# Substitutions in a nanobody against a Thiocapsa sporulation domain protein

The target is a sporulation domain protein from an unclassified Thiocapsa, possibly a single domain of it.

Target sequence: MPTSTTGKGFAVQVGSFKRAADAERLKAELALLGISSRVEVATVPGGDTYHRVRTGPYADKAAVEKVRALLKRNGKDAMTIPIK

Starting nanobody, numbered sequentially along the chain: QVQLVESGGGSVQAGGSLRLSCVASGDTVSKYNIGWFRQAPGKEREGVAALRKRDGRTYYADSVKGRFTVSLDNAKNTVYLQMNSLKPEDTALYYCAATQFRFFPWSDPSQYAYWGQGTQVTVSA

A model of the two together, with the target as the first chain:
């Protein structure tokens, strides 16, 4: 299983939802796969908010690719986000 | 990380045309699914048009089909929204948005990670 690290690197976003309950549901699903995640609330221009489910950070692209492969095998799409 | 800046909004009379621009910086725009969204006062943000990164296919809300066209200029790192036959109902703040997440549903704003600040379009009767 890919492991996350504390620090800079890459995050992987697995979902984004208007409702917090949907994000928490995905977080629970990821936990069953052994993937620790968090819900981050983002406010976009115009004031709308979205609940984004993210995992990581991961130190390098190899760690990211391992978690993306696990997600893909389980029907989850993912987006890689560089963290500075 | 990509940054997006919209321009080209303004006031026009019904039947007129405007072309909106979404200039990307910090990354290559063709690596992203691009969506155009709009929000009128008191209404929820709605998807207007989108450009899929994988193959360049375009998608439109039924309310704008045949009137709006999205296009990409790779050399200028810019996505355009050509708006023809404008109606008062098209009045809204228009946003360009980008994501590397799944494309469908293309009209779901929650799927888009990066957003411009918006450009106002006002259509008079």
């Amino acid at each position: 299983m890919p492991t996350s690290t504390t620090g800079k690197g890459f995050a992987v976003q697995v979902g984004s939802f208007k409702r917090a309950a949907d994000a928490e549901r995905l977080k629970a699903e990821l936990a069953l796969l052994g993937i620790s995640s968090r819900v981050e609330v983002a406010t976009v221009p115009g004031g709308d908010t979205y609940h984004r489910v993210r995992t990581g950070p991961y130190a390098d692209k190899a760690a990211v690719e391992k978690v993306r492969a696990l997600l893909k095998r389980n029907g989850k799409d993912a987006m890689t986000i560089p963290i500075k | 990380q990509v940054q997006l800046v919209e321009s080209g909004g303004g006031s026009v009379q019904a039947g007129g045309s405007l072309r909106l621009s979404c200039v990307a910086s910090g990354d290559t725009v063709s690596k992203y699914n691009i969506g155009w969204f709009r929000q009128a006062p008191g209404k929820e943000r709605e998807g207007v048009a989108a450009l899929r990164k994988r193959d360049g296919r375009t998608y439109y809300a039924d309310s704008v089909k045949g009137r709006f066209t999205v296009s990409l200029d790779n050399a200028k790192n810019t996505v355009y929204l050509q708006m023809n036959s404008l109606k008062p109902e098209d009045t809204a703040l228009y946003y360009c948005a980008a994501t590397q997440f799944r494309f469908f549903p293309w009209s779901d704003p929650s799927q888009y990670a990066y957003w411009g600040q918006g450009t106002q379009v006002t259509v008079s009767a």

All structures and effects described here were computed, not measured, with each outcome resting on an assessment of the predicted interface.

## S110E/A113G

S110E/A113G, in the binder's CDR3 loop, gave a poorer predicted binder than the starting design, which remained the reference. Ser110 had hydrogen-bonded to target Ser16 through both backbone and side chain, whereas glutamate kept only the backbone bond. Gly113 lacked the methyl group with which alanine had touched target Met79. Either loss could have mattered.

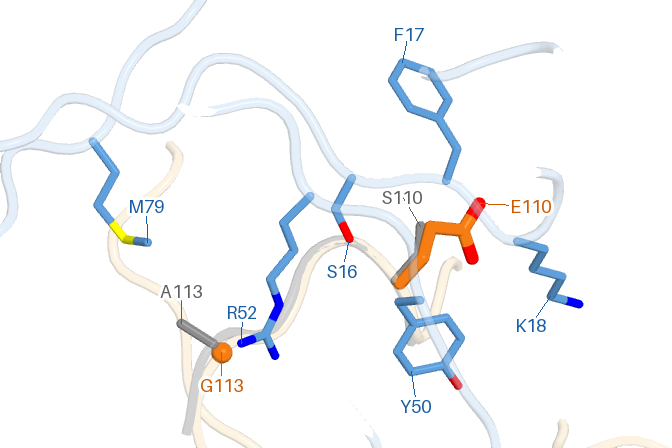
S110E/A113G near target Ser16, Tyr50 and Met79, with old side chains in gray, new ones in orange and target residues in blue. Here and below, any dashes link polar atoms that lie close in one sampled model; the description keeps to bonds found in a majority of the models.

## P109F

P109F was predicted to be deleterious and was dropped. The binder's Pro109 had rested against Tyr50, on a target strand. The phenylalanine could not be placed with confidence, so its bulk is only a possible explanation.

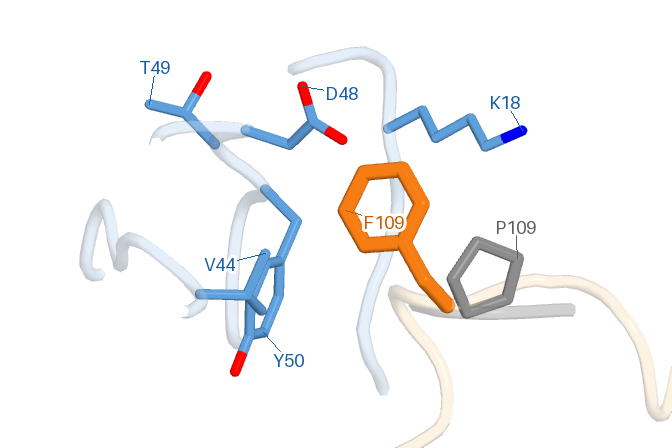
P109F with target Lys18, Val44, Asp48 and Tyr50.

## P109S

Predicted affinity increased with P109S, and this variant became the reference. Serine replaced proline's packing against target Tyr50 with a hydrogen bond, suggesting that a small polar group suits this spot. Elsewhere, binder Arg102 gained a salt bridge to target Asp77, though it also came near the like-charged target Arg68.

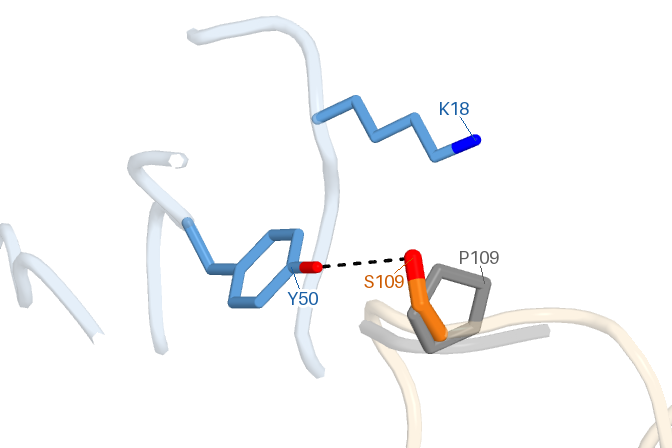
P109S beside target Lys18 and Tyr50.

## R102S

R102S was expected to hurt binding and was not kept. The binder's serine preserved the backbone hydrogen bond to Asp77, in a target loop, but could not form arginine's salt bridge. In this reference, that attraction may have outweighed any repulsion from Arg68 on a target helix.

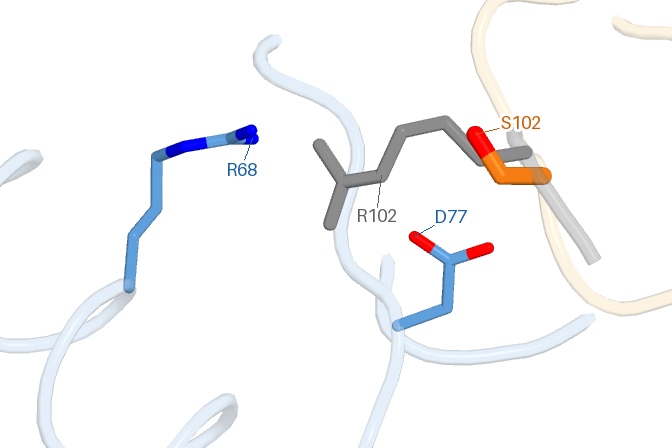
R102S with target Arg68 and Asp77.

## A113D

A113D made a poorer predicted binder, leaving the reference unchanged. Aspartate still touched target Met79 and added a hydrogen bond to target Gln13, but alanine's backbone bond to target Arg52 disappeared, as did the salt bridge from binder Arg102. A carboxylate is costly to strip of water, and may have been ill-suited to lying against methionine.

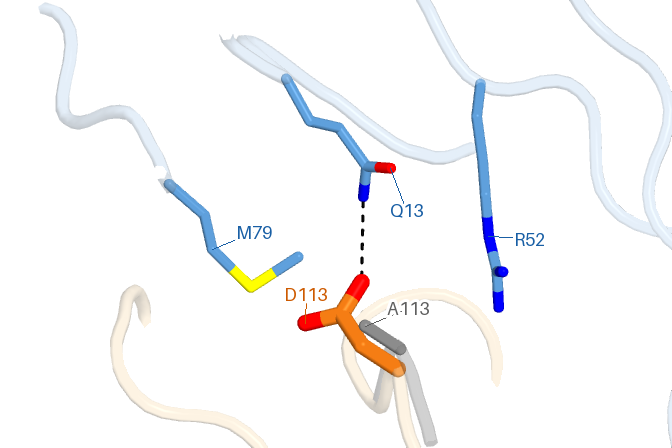
A113D among target Gln13, Arg52 and Met79.

## F101M/F103Y

F101M/F103Y was predicted to be beneficial, and both substitutions were carried forward. Binder Phe101 had spanned target Gln13, Val14, Gly15, Asp77, Ala78 and Met79, while the flexible methionine settled against the Asp77 to Met79 stretch. Tyr103 met target Asp77 just as phenylalanine had, and binder Arg102 lost its salt bridge. These contacts did not explain the gain, and this variant alone could not assign it to either substitution.

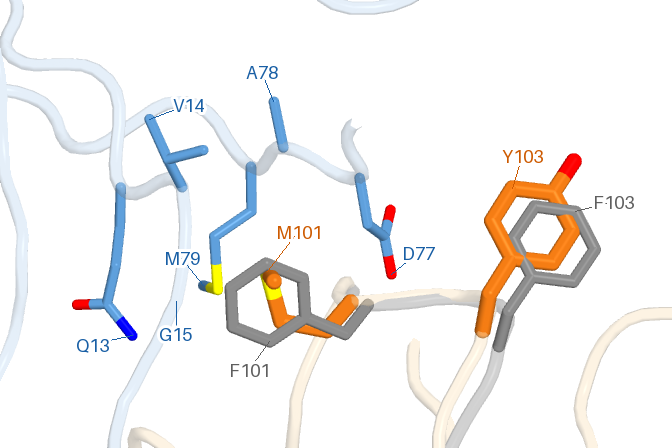
F101M/F103Y with target Gln13 to Gly15 and Asp77 to Met79.

## Y103P/Y112H

With Y103P/Y112H, predicted affinity decreased sharply, and the pair was discarded. Proline has no amide hydrogen to donate, and binder position 103 lost both its backbone bond and its packing with target Asp77. His112 made a backbone bond to target Arg52, which tyrosine had only grazed, but neighbouring Gln111 lost its bond to target Ser16. Proline is a plausible culprit, although it was not tested alone.

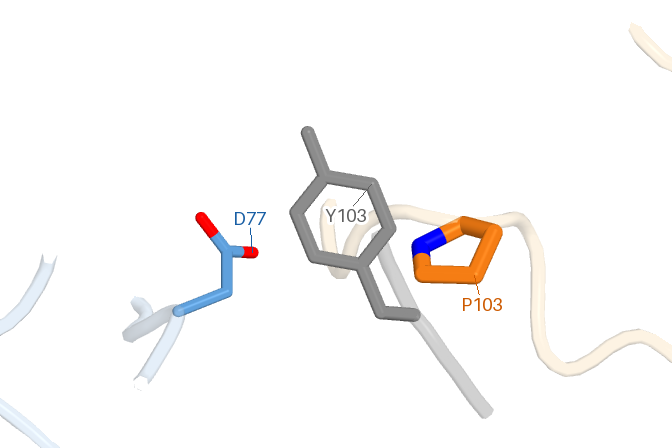
Y103P beside target Asp77.

## A113V

A113V yielded a better predicted binder and became the new reference. Like alanine, valine lay against target Met79, and its larger nonpolar side chain probably covered the methionine more fully. Binder Tyr112 also gained a backbone hydrogen bond to target Arg52, while the framework traded contacts, with Gln117 reaching target Pro45 and Trp115 leaving target Tyr50.

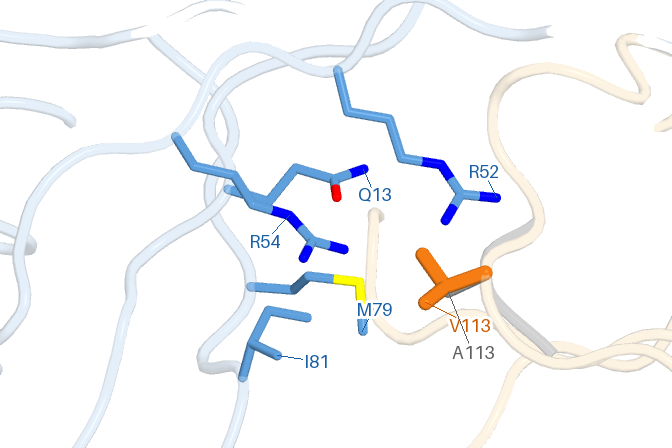
A113V with target Gln13, Arg52, Arg54, Met79 and Ile81.

## Y103F

Y103F was predicted to be neutral, so the binder retained tyrosine. Phenylalanine kept the backbone bond to target Asp77 without the packing. The hydroxyl thus seemed dispensable, which points to F101M as the likelier source of the earlier paired gain, although the reference had since changed.

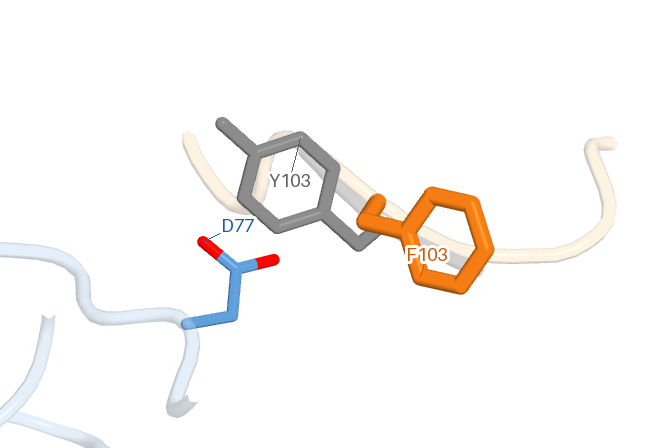
Y103F next to target Asp77.

## R102N

R102N left predicted affinity essentially unchanged, and arginine stayed. The binder's asparagine held the backbone bond to target Asp77 and removed the positive charge near target Arg68. Arg102 had no salt bridge to lose in this reference, which may explain why replacing it was tolerated here when R102S had not been.

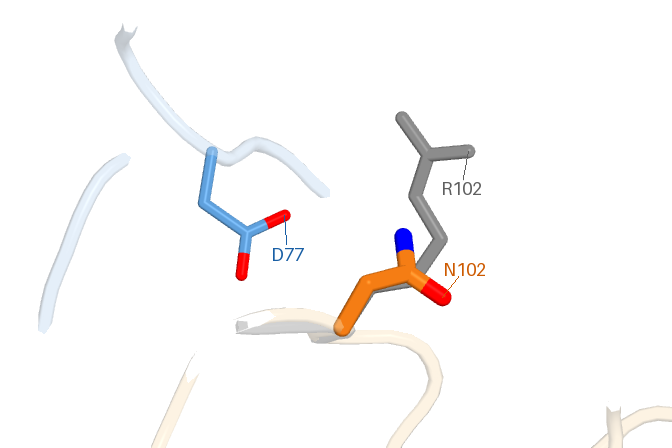
R102N alongside target Asp77.

## Q100M/S110I

Q100M/S110I produced a much poorer predicted binder and was set aside. Met100 only brushed target Met79, against which glutamine had packed. Ile110 could not reproduce serine's side-chain bond to the backbone of target Ser16, and it lost contact with target Phe17. Binder Met101 and Arg102 also came away from target Asp77, so the disruption was widespread and could not be pinned on either substitution.

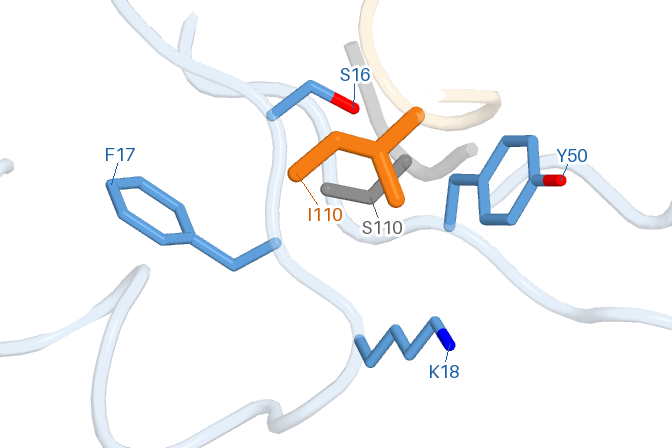
S110I among target Ser16, Phe17, Lys18 and Tyr50.

## Y103R

Y103R was expected neither to help nor to hurt, and was not adopted. The binder's arginine kept tyrosine's backbone bond and packing with target Asp77, and added a hydrogen bond to the backbone of target Gly75. That such different side chains served equally well suggests that the main chain did most of the work here.

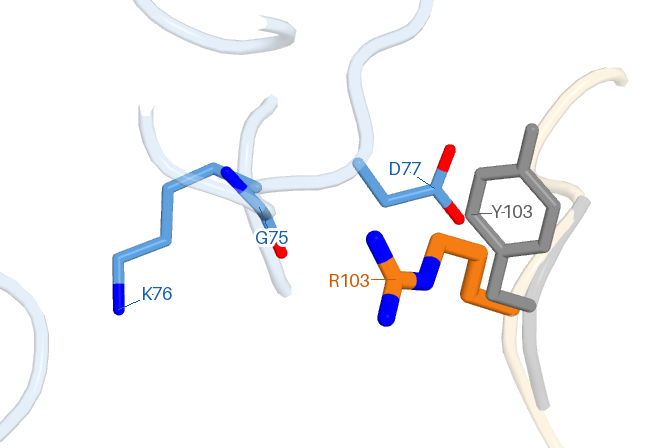
Y103R with target Gly75, Lys76 and Asp77.

## M101S/S109P

Predicted affinity decreased steeply with M101S/S109P, so the reference stood. Binder Met101 had been touching target Val14, Asp77, Ala78 and Met79, but the short serine reached only Met79, and neighbouring Arg102 lost its backbone bond to Asp77. Pro109 gave up the hydrogen bond to target Tyr50, reversing an earlier favorable substitution. Both probably contributed.

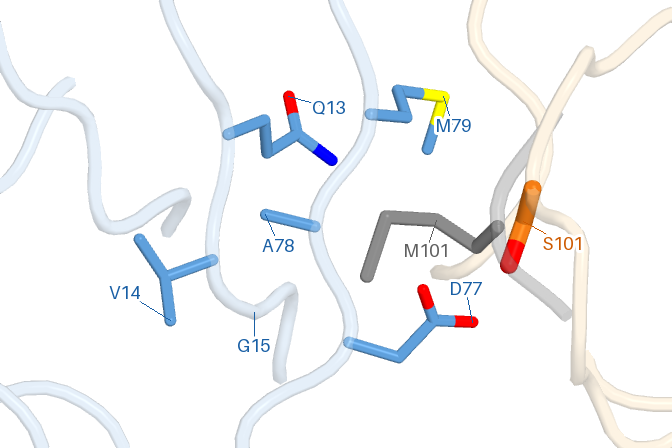
M101S with target Val14, Asp77, Ala78 and Met79.

## M101K

M101K was predicted to be deleterious and was rejected. Lysine hydrogen-bonded to the backbone of target Asp77, but retained only Met79 from methionine's packing partners. Binder Gln100 lost contact with target Met79, and Arg102 lost its bond to Asp77. Lysine is long and flexible like methionine, so its charged tip was the likely mismatch with this largely nonpolar patch.

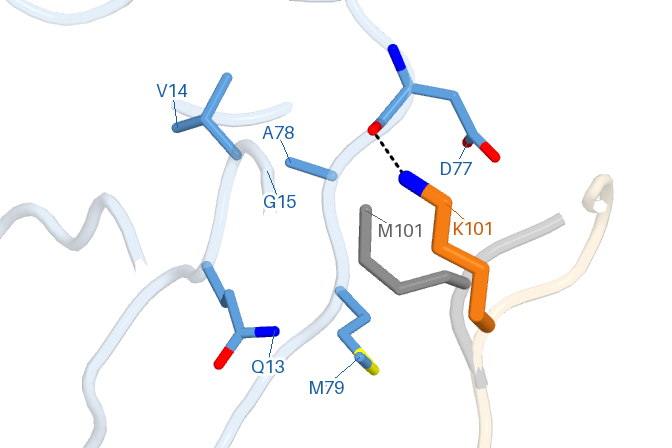
M101K with target Val14, Asp77, Ala78 and Met79.

## M101V/V113W

M101V/V113W was expected to hurt binding badly and went no further. Val101, nonpolar but short, touched only target Met79. Trp113 extended beyond Met79 to target Arg52, Arg54 and Ile81, yet this broader contact did not rescue the variant. Lost reach at binder position 101 and crowding at 113 were both possible causes.

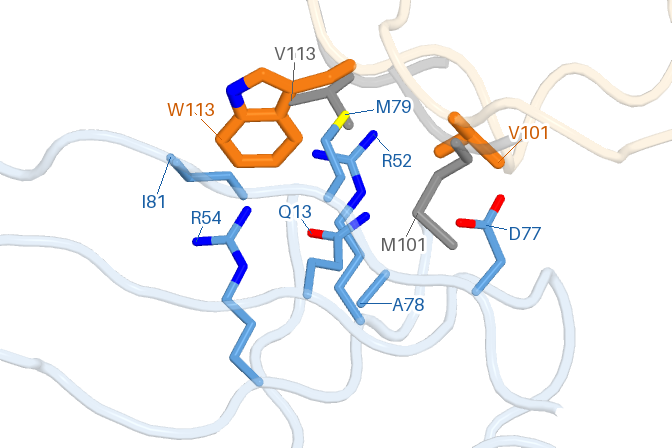
M101V/V113W with target Arg52, Arg54, Asp77, Ala78, Met79 and Ile81.

## V113D

V113D made a far poorer predicted binder, and valine was retained. The binder's aspartate formed a salt bridge with target Arg52 and a hydrogen bond with target Gln13 while still touching Met79. As with A113D, new polar bonds apparently failed to repay the cost of putting a charge against the methionine.

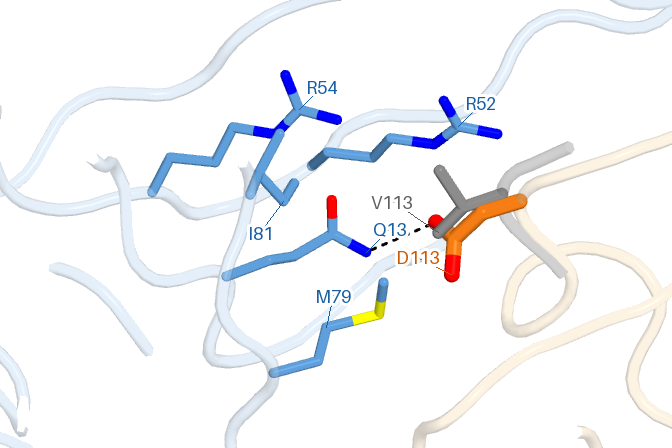
V113D among target Gln13, Arg52 and Met79.

## S110N

S110N caused a large decrease in predicted affinity and was not carried forward. Binder Ser110 had hydrogen-bonded to target Ser16 while nestling against Phe17 and Tyr50. Asparagine's position was too uncertain to interpret. Together with the glutamate and isoleucine variants, however, this single substitution suggests that the site favors serine's small size and hydroxyl.

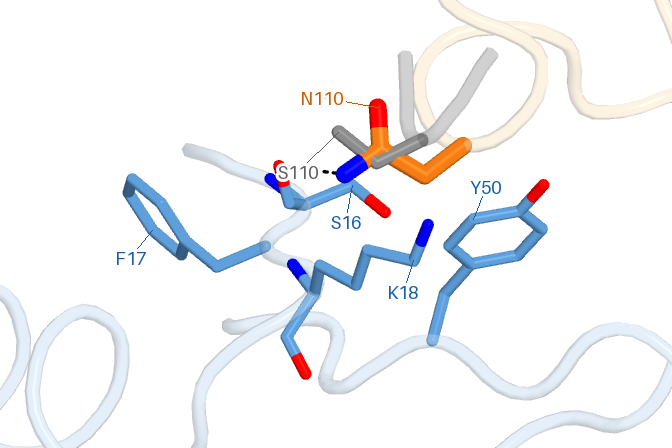
S110N with target Ser16, Phe17, Lys18 and Tyr50.

## Q111Y

Q111Y was expected to hurt, so the binder kept glutamine. Gln111 had hydrogen-bonded to the backbone of target Ser16, whereas tyrosine made only glancing contact. The rigid ring presumably could not position a hydrogen-bonding group as the flexible amide had.

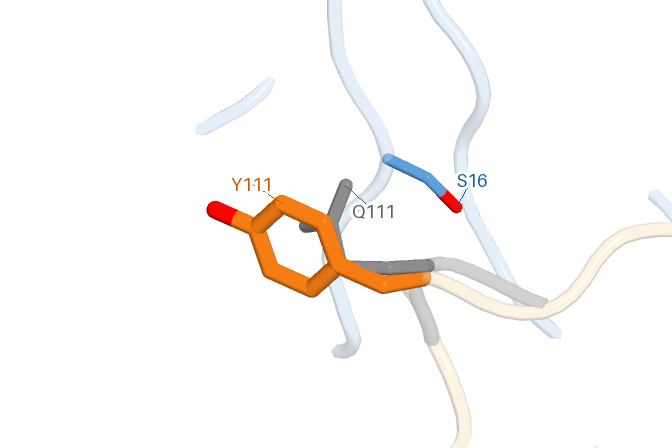
Q111Y beside target Ser16.

## T99L

T99L was predicted to be strongly deleterious and was discarded. Threonine and leucine alike scarcely reached target Met79. Binder Tyr103 lost its packing on target Asp77 and Val113 gained contact with target Ile81, but these shifts did not explain so large an effect. Thr99 may help to shape CDR3.

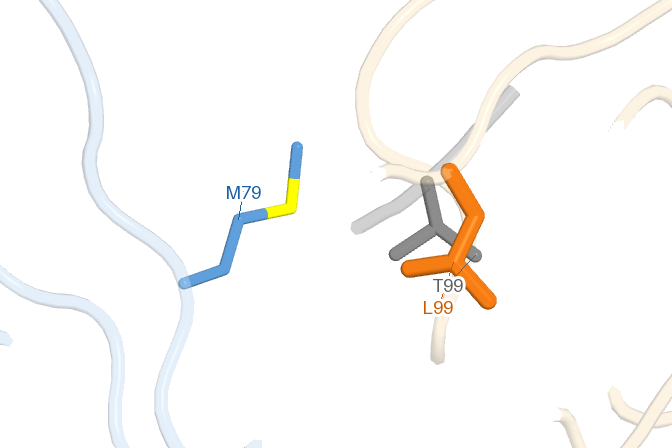
T99L near target Met79.

## What the predictions favor against this target

The best design was F101M/F103Y/P109S/A113V. It was a much better predicted binder than the starting nanobody, and its interface was modelled with confidence.

Final sequence: QVQLVESGGGSVQAGGSLRLSCVASGDTVSKYNIGWFRQAPGKEREGVAALRKRDGRTYYADSVKGRFTVSLDNAKNTVYLQMNSLKPEDTALYYCAATQMRYFPWSDSSQYVYWGQGTQVTVSA

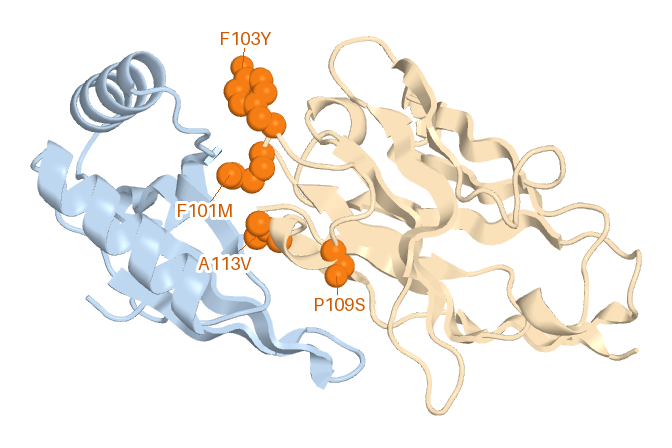
The final complex, with the target in pale blue, the binder in pale orange and side chains that differ from the start as orange spheres.

The predictions favor nonpolar cover around target Met79. At binder position 101, long, uncharged methionine reached Val14 and the Asp77 to Met79 stretch, while at 113 valine was preferred to alanine. Binder Gln100 also lay against Met79.

Near target Ser16 and Tyr50, they favor well-placed polar groups: serine at binder positions 109 and 110, and glutamine at 111. Target Asp77 was held by the backbone of binder positions 102 and 103, where side chains were more interchangeable, with arginine or asparagine accepted at 102 and tyrosine, phenylalanine or arginine at 103. Framework residues Arg45, Tyr95, Trp115 and Gln117 met the target around Val44, Pro45 and Asp48, but were never varied.

The predictions argue against lysine at 101, aspartate at 113, serine at 102, aromatic rings at 109 or 111, larger residues at 110 and leucine at 99. Short side chains at 101, proline at 103 and tryptophan at 113 also look risky, though they were tested only in pairs. Throughout, an added hydrogen bond or salt bridge was no guarantee of higher predicted affinity.